# Substitutions in an antibody Fv against an ArsR/SmtB family regulator

## The starting design

The starting design is an antibody Fv modelled against a metalloregulator ArsR/SmtB family transcription factor from Cytophagaceae, where it straddles the end of a helix and the following loop. Its heavy chain (HC) and light chain (LC) are each numbered sequentially.

Target: MEDEKRVERAAYVLKAVAHPLRIKIIQMLDEHRELNVSTIYKNLNAEQSLISHHLINMRDKGILDIRRSGKNIYYFLVDNAMSEVITCIYKSKVLS

Starting Fv: VH: QVQLVESGPGRVKPSQTLSLTCTVSGDSISKSRRYWNWIRQPAGKELEWIGRINNSGKAKYNPSLKSRVTISVDRSKNEFSLTLNSVTAADTAVYFCGRDGDGNGLLYWGQGTLVTVSS VL: AIQMTQSPSTLSASVGDRVTITCRASQDNGFPVAWYQQKPGKAPKLLIYDNDELQSGVPTRFSGSGSGTEFTLTISSLQPDDFASYYCQQGSSPLTFGRGTKVEIK

Co-folded model of the target and the binder:
């Protein structure tokens, strides 16, 4: 894999999380391991369709994945990378 | 098969520090997407969640205990531990360690260890 | 923190009875409920997770239901092994448990 393709992939992934609701979703999934759409939209006081859009988009980009449990679908972080990026940003003076 | 075993002293004097270790076998504390919990139950009373920790060392605590409690991981020994400072008789309980299952429940529990706070 | 109000605190029943235990959450935040059985001197055993999903290895006479703020555990036909204490647990942080229901032989 060429270094230019890795840079482009990193930018793509970073762009995928560059949204306030997506940051909040990632923080919830880091705290609770996995959640369904209903839990997420209720706790963020957002419409179900809007939350579903963000979840599906982040899953399509490989940031989230799903586990099926009966008729429920639970979203989870594929790994800790994006939550760690968000944590690093929150520690940065850039936010002040 | 996942097994959790609590260990530590069964008696702690008031104002001292309670320290417990949970030894994990059949699973790895280093794996992501697992929460390692401490729960306690005073005799004849309710279960109380103390807190939990993940593989990166990020912990979350019950606000009622937050000022006195620390949970930590030792990846080399496949263990996680509980430290509770400044204990009183009210901290006398059976202490359990636990790991979550596929959903929101705690599927794997240790057998529990009684800790008595007395002079 | 979400308070879980569990009722009844004690329930007397006979083998074969249908038993229903109820938990009410102080608010609906969307987090699911789990149910546990506990016998004296033992750790709790998970019965139901995610409101109504039966844990592997748990007999089918156990079932969970509910949404919003009201949740139930049902034992369709009580067996001798089912005389125990039962607890609900809500999944948001901090995790909180109901006060328990002791199911006793009548």
């Amino acid at each position: 894999m060429e270094d230019e393709k890795r840079v482009e992939r990193a930018a793509y992934v970073l762009k995928a999380v560059a949204h306030p609701l997506r940051i909040k979703i990632i923080q919830m999934l880091d705290e609770h391991r996995e959640l369904n759409v209903s839990t997420i939209y209720k706790n963020l006081n957002a419409e179900q369709s809007l939350i579903s859009h963000h979840l599906i988009n982040m899953r399509d980009k490989g940031i989230l994945d799903i586990r099926r449990s009966g008729k429920n679908i639970y979203y989870f972080l594929v790994d800790n990378a994006m939550s760690e990026v968000i944590t690093c940003i929150y520690k940065s003076k850039v936010l002040s | 098969q996942v097994q959790l075993v609590e260990s530590g002293p069964g008696r702690v004097k008031p104002s001292q520090t309670l320290s417990l270790t949970c030894t994990v076998s059949g699973d790895s504390i280093s794996k992501s997407r697992r929460y390692w919990n401490w729960i306690r139950q005073p005799a004849g009373k309710e279960l109380e969640w103390i807190g939990r920790i993940n593989n990166s060392g990020k912990a979350k605590y019950n606000p009622s205990l937050k000022s006195r409690v620390t949970i930590s991981v030792d990846r080399s020994k496949n263990e996680f531990s509980l430290t509770l400072n400044s204990v009183t008789a009210a901290d006398t309980a059976v202490y359990f360690c636990g790991r979550d299952g596929d959903g929101n429940g705690l599927l794997y529990w240790g057998q529990g260890t009684l800790v008595t706070v007395s002079s | 923190a979400i308070q879980m109000t569990q009722s009844p605190s004690t329930l007397s029943a006979s083998v074969g009875d249908r038993v229903t235990i109820t938990c009410r959450a102080s608010q609906d935040n969307g987090f699911p409920v789990a149910w546990y059985q506990q016998k004296p001197g033992k750790a709790p055993k998970l019965l139901i997770y995610d409101n109504d999903e039966l844990q592997s290895g748990v007999p089918t006479r156990f079932s969970g239901s509910g949404s919003g703020t009201e949740f139930t555990l049902t034992i369709s036909s009580l067996q001798p092994d089912d005389f125990a204490s039962y607890y609900c647990q809500q999944g948001s942080s901090p995790l909180t448990f109901g006060r328990g229901t002791k199911v006793e032989i009548k």

At the centre, HC Tyr35 hydrogen-bonds to the target backbone from Asp30 to Arg33, while HC Asp100 forms a salt bridge with target Arg33. HC Lys58, Lys60 and Arg33 pair with target Asp30, Glu31 and Glu34, respectively. LC Phe31 rests against target His32, Leu35 and Thr39, and LC Asp28 and Asp50 pair with target Lys42 and Arg67.

All structures and binding effects here come from computation, not measurement. Each variant is built on and compared with the incumbent, the best design so far.

## LC G91S

LC Gly91, in CDR-L3, grazes target His32. With serine swapped in, the Fv is predicted to bind much like the incumbent, which is retained. Serine makes the same marginal contact, so its hydroxyl apparently adds little.

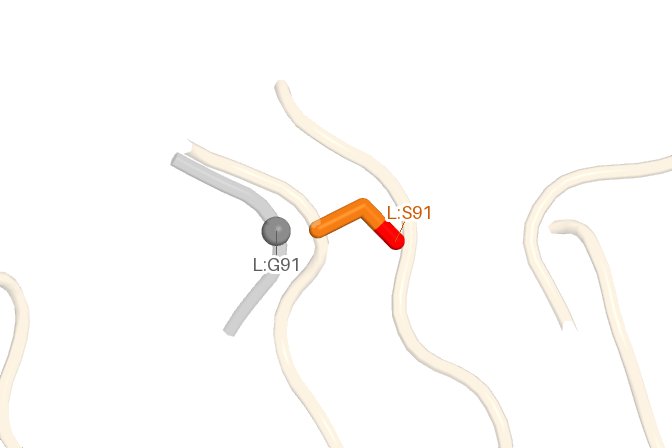
LC G91S, with the old side chain gray and the new orange; target residues, blue in close-ups, are too distant to appear. These views use one predicted model apiece and draw its polar contacts as dashes; the discussion ignores those that don't recur across predictions.

## HC Y35F, HC N54R and LC G30D

HC Tyr35 in CDR-H1 bonds to the target backbone, HC Asn54 in CDR-H2 has no steady partner, and LC Gly30 in CDR-L1 bonds through its backbone to target Thr39. With these substitutions engineered in, the target is predicted to find a tighter partner, and the variant becomes the incumbent.

HC Phe35 gives up the hydrogen bonds but packs against target Glu31, His32 and Arg33. HC Arg54 reaches target Asp30 with a salt bridge and Asn80 with a hydrogen bond, while LC Asp30 adds bonds to target Asn36 and Ser38. The new polar contacts plausibly help, though no substitution can be credited alone.

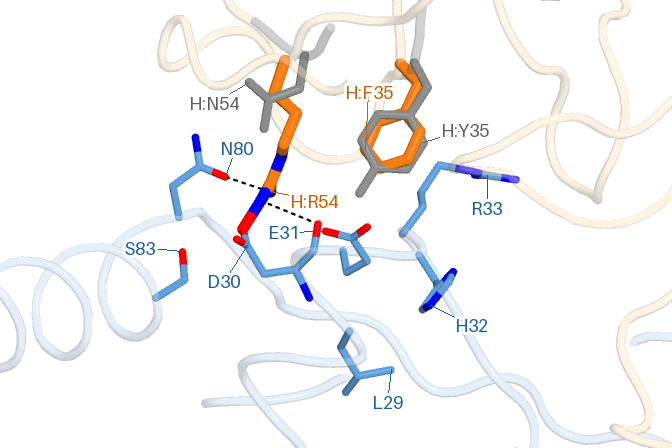
HC Y35F and N54R beside target Leu29 to Arg33, Asn80 and Ser83.

## HC R34Y and HC G101S

HC Arg34 in CDR-H1 lies near the like-charged target Arg33, which HC Gly101 in CDR-H3 brushes. The pair is predicted to be strongly detrimental to binding. HC Tyr34 finds no steady partner, HC Ser101 remains marginal, and LC Asp28 loses target Lys42. A shifted fit may outweigh any relief of repulsion.

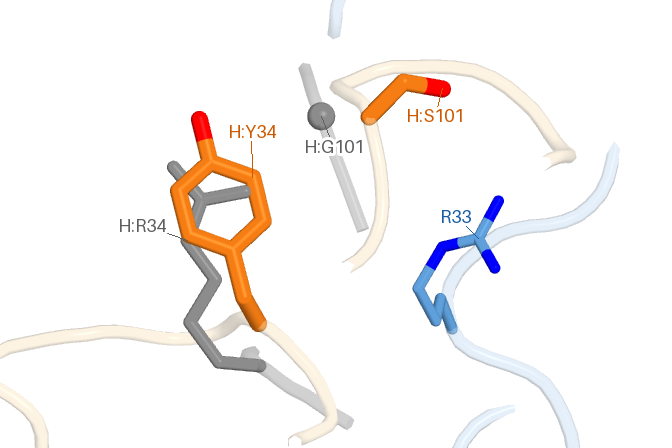
HC G101S and R34Y near target Arg33.

## HC F35L, HC N55H and LC E53R

HC Phe35 covers the central target segment, HC Asn55 in CDR-H2 bonds to target Asn80, and LC Glu53 in CDR-L2 bonds to the backbone of target Gly70. Swapping in all three leaves a far weaker predicted binder. No reliable binding arrangement emerges, so contacts cannot explain the loss.

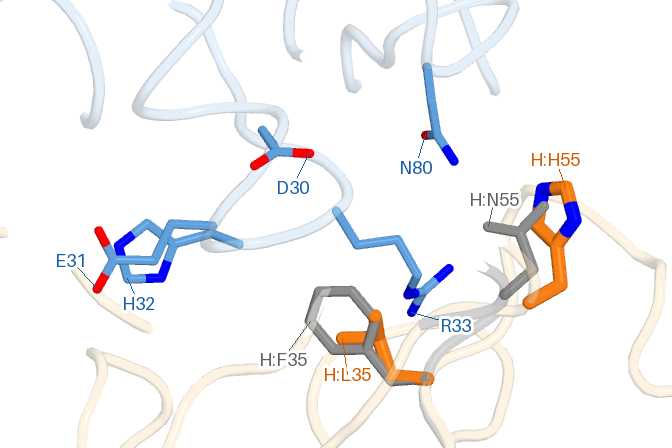
HC F35L and N55H with target Asp30 to Arg33 and Asn80.

## HC R33L

HC Arg33, in CDR-H1, pairs with target Glu34 and lies against Phe76, close to target Arg33 and Arg67. With leucine here, the target is expected to find a much looser partner. Leucine keeps the Phe76 contact but cannot form the salt bridge, which suggests that this pairing outweighs the nearby repulsion.

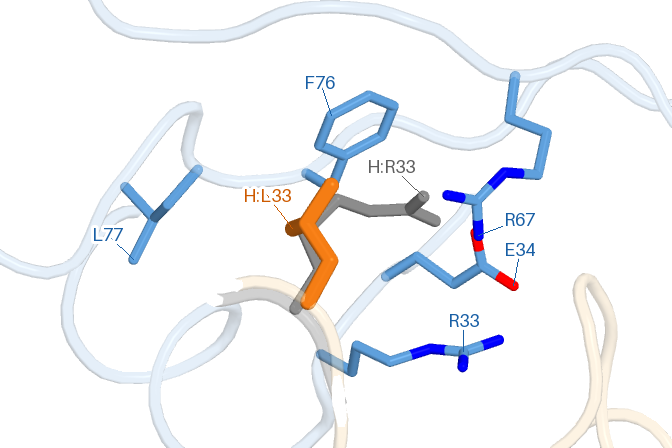
HC R33L among target Arg33, Glu34, Arg67, Phe76 and Leu77.

## HC S32W, HC R33V and HC F35L

In CDR-H1, HC Ser32 skims target Val78 to Asn80, HC Arg33 engages target Glu34 and Phe76, and HC Phe35 supplies central packing. The combination is computed to be highly detrimental to binding. The Fv cannot be placed with confidence; removing a salt bridge and an aromatic contact while adding bulk nearby may be responsible.

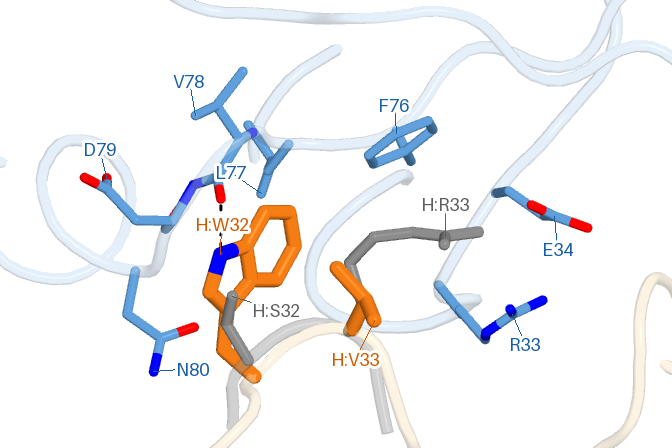
HC S32W and R33V beside target Arg33, Glu34 and Phe76 to Asn80.

## HC D102P

HC Asp102, in CDR-H3, hydrogen-bonds through its backbone to target Arg67. Swap in proline and the predicted binding is weaker. That bond disappears, as does the one from HC Gly103 to target Arg33. Proline lacks an amide hydrogen and restricts the backbone, so it probably distorts the loop.

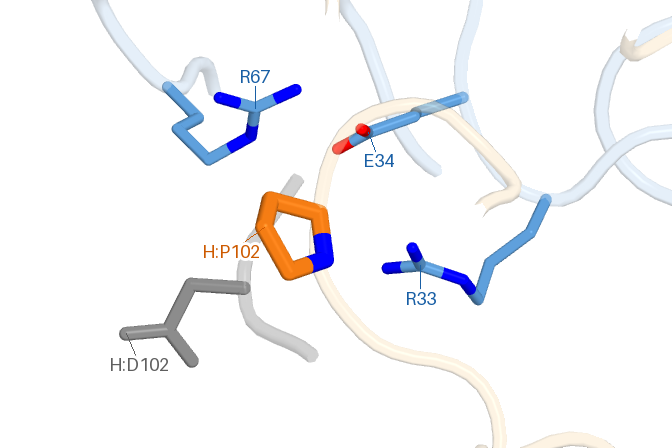
HC D102P with target Arg33, Glu34 and Arg67.

## HC F35L

HC Phe35 spans target Glu31, His32 and Arg33. If leucine alone is introduced, the modelled Fv becomes a far looser partner. Leucine packs only against target Arg33. Hydrophobicity thus seems insufficient here, with a broad, flat ring better able to cover the segment.

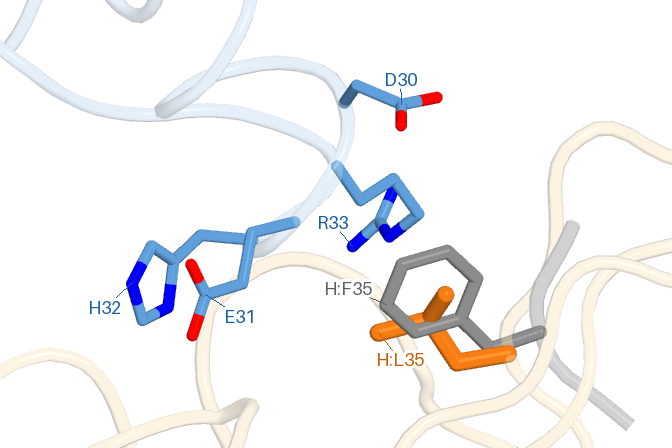
HC F35L against target Asp30 to Arg33.

## HC R33K, HC R54Y and LC S93R

HC Arg33 and Arg54 form salt bridges with target Glu34 and Asp30, while LC Ser93 in CDR-L3 touches target Glu31 and bonds to its backbone. These substitutions are predicted to harm binding severely. There is no dependable model of the complex, although the loss of charge at HC position 54 is one plausible contributor.

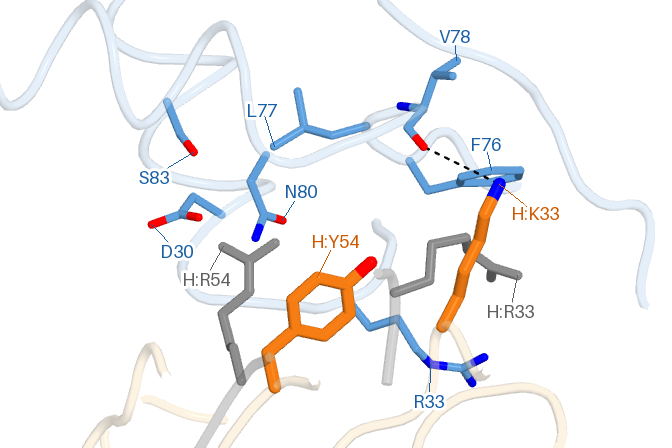
HC R33K and R54Y with target residues including Asp30, Arg33, Phe76 and Asn80.

## HC G101E, HC G103K and LC S93Y

HC Gly101 brushes target Arg33, the HC Gly103 backbone bonds to it, and LC Ser93 contacts target Glu31. With the larger residues swapped in, the Fv ends up a much weaker predicted binder. Its placement is uncertain, so crowding around CDR-H3 is only a conjecture.

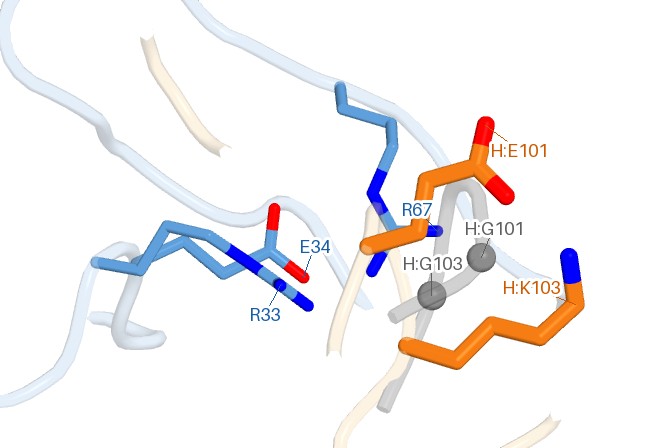
HC G103K and G101E near target Arg33, Glu34 and Arg67.

## LC E53K

LC Glu53 hydrogen-bonds to the backbone of target Gly70. If its charge is reversed, the target is predicted to gain a tighter partner, and this variant becomes the incumbent. Lysine only skims target Ser69 and Gly70, and LC Asp50 stops packing against target Tyr74. The contacts do not explain the gain.

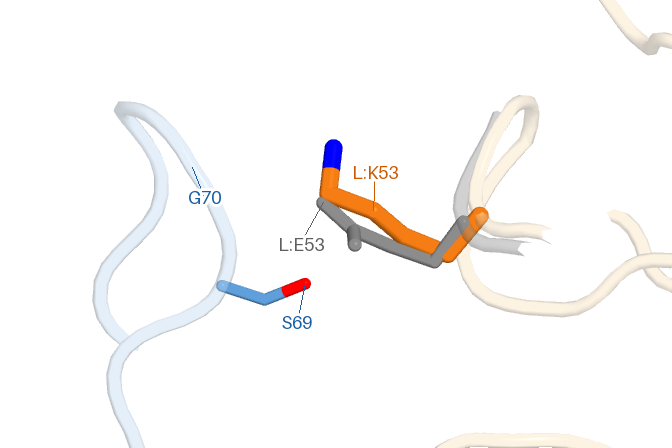
LC E53K beside target Ser69 and Gly70.

## HC F35Y, HC G101K and LC F31R

HC Phe35 covers target Glu31 to Arg33, HC Gly101 grazes target Arg33, and LC Phe31 lies on target His32, Leu35 and Thr39. The set is expected to be very unfavorable for binding. HC Tyr35 regains backbone bonds but packs less widely, HC Lys101 stays marginal, and LC Arg31 holds only target His32. Reduced nonpolar packing is a likely contributor.

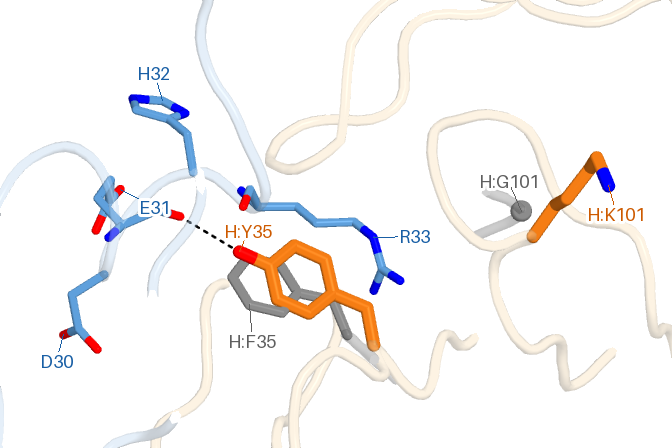
HC F35Y and G101K with target Asp30 to Arg33.

## HC F35Y, LC D30G and LC K53E

These substitutions restore starting residues where HC Phe35 packs centrally, LC Asp30 bonds to target Asn36, Ser38 and Thr39, and LC Lys53 skims target Ser69 and Gly70. Swapping them back gives far weaker predicted binding.

HC Tyr35 recovers backbone bonds, but LC Gly30 keeps only the bond to target Thr39, and LC Glu53 makes glancing contacts. The reverted positions appear to matter collectively, even with HC Arg54 present.

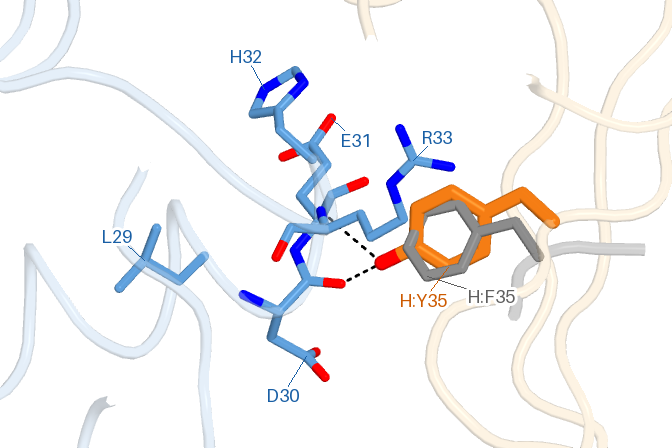
HC F35Y against target Leu29 to Arg33.

## HC G101A, HC G103K and LC P32K

Both HC glycines adjoin target Arg33, and LC Pro32 in CDR-L1 rests on target Tyr74. With all three replaced, the target is predicted to find a much looser partner. HC Ala101 gains a backbone bond to target Arg33, but HC Lys103 loses its own, HC Asp102 loses its bond to target Arg67, and LC Lys32 has no stable contact. Disruption of either loop could account for the decline.

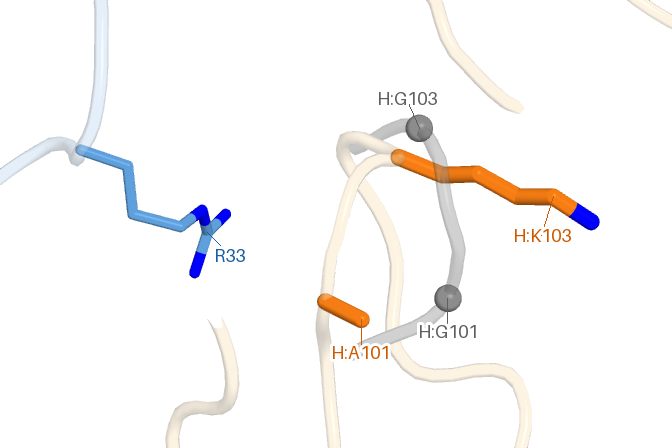
HC G103K and G101A near target Arg33, with the old binder superimposed on the new pose.

## HC K31N and HC N55S

HC Lys31 in CDR-H1 has no steady target contact, and HC Asn55 bonds to target Asn80. The pair is predicted to benefit binding and is carried into the incumbent. HC Ser55 preserves the bond, while HC Asn31 remains unengaged, so the contacts reveal neither the cause nor which substitution matters.

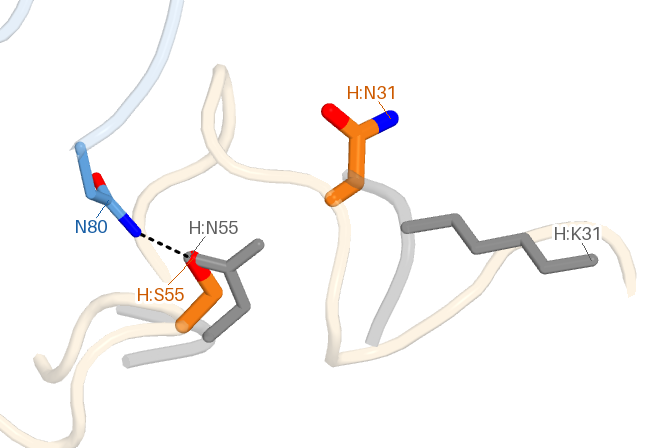
HC N55S and K31N with target Asn80.

## HC R33L and HC K60R

HC Arg33 engages target Glu34 and Phe76, and HC Lys60 in CDR-H2 pairs with target Glu31. Swap in both substitutions and the computed binding is far weaker. HC Arg60 keeps its salt bridge and adds packing, but HC Leu33 trades its partners for target Asp79. As with R33L alone, losing the bridge to target Glu34 probably contributes.

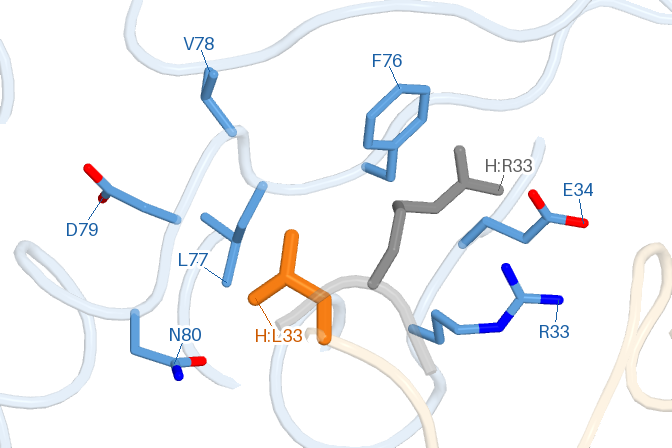
HC R33L beside target Arg33, Glu34 and Phe76 to Asn80.

## The final design and what the target favors

The best design carries HC K31N, Y35F, N54R and N55S with LC G30D and E53K. It is predicted to bind far better than the start, through a confidently modelled interface.

Final Fv: VH: QVQLVESGPGRVKPSQTLSLTCTVSGDSISNSRRFWNWIRQPAGKELEWIGRIRSSGKAKYNPSLKSRVTISVDRSKNEFSLTLNSVTAADTAVYFCGRDGDGNGLLYWGQGTLVTVSS VL: AIQMTQSPSTLSASVGDRVTITCRASQDNDFPVAWYQQKPGKAPKLLIYDNDKLQSGVPTRFSGSGSGTEFTLTISSLQPDDFASYYCQQGSSPLTFGRGTKVEIK

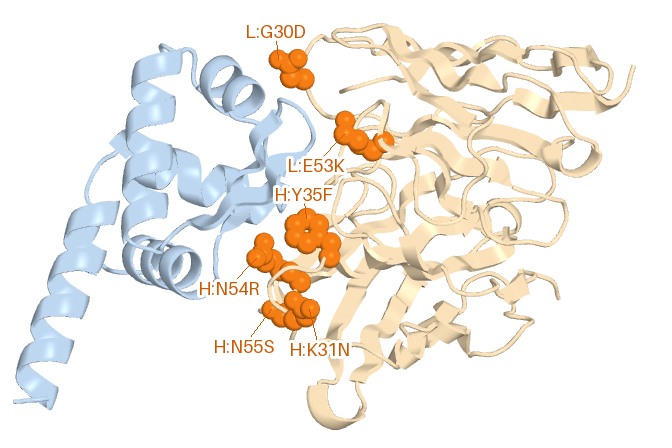
The final complex, with the target pale blue, the binder pale orange and side chains that differ from the start as orange spheres.

The predictions favor aromatic packing around target His32, surrounded by complementary charges. The clearest preferences are for phenylalanine over leucine at HC 35, and for arginine over leucine at HC 33, facing target Glu34. The favored design also presents basic HC Arg54, Lys58 and Lys60 to target Asp30 and Glu31, and acidic HC Asp100 and LC Asp28, Asp30 and Asp50 to target Arg33, Lys42 and Arg67. LC Phe31 and Pro32 supply nonpolar packing, and a small polar residue at HC 55 reaches target Asn80. Lysine is preferred to glutamate at LC 53, for unclear reasons.

The predictions disfavor losing the ring at HC 35, removing the charge at HC 33, or placing proline at HC 102. They also argue for keeping HC Gly101 and Gly103, although that evidence comes only from combined substitutions.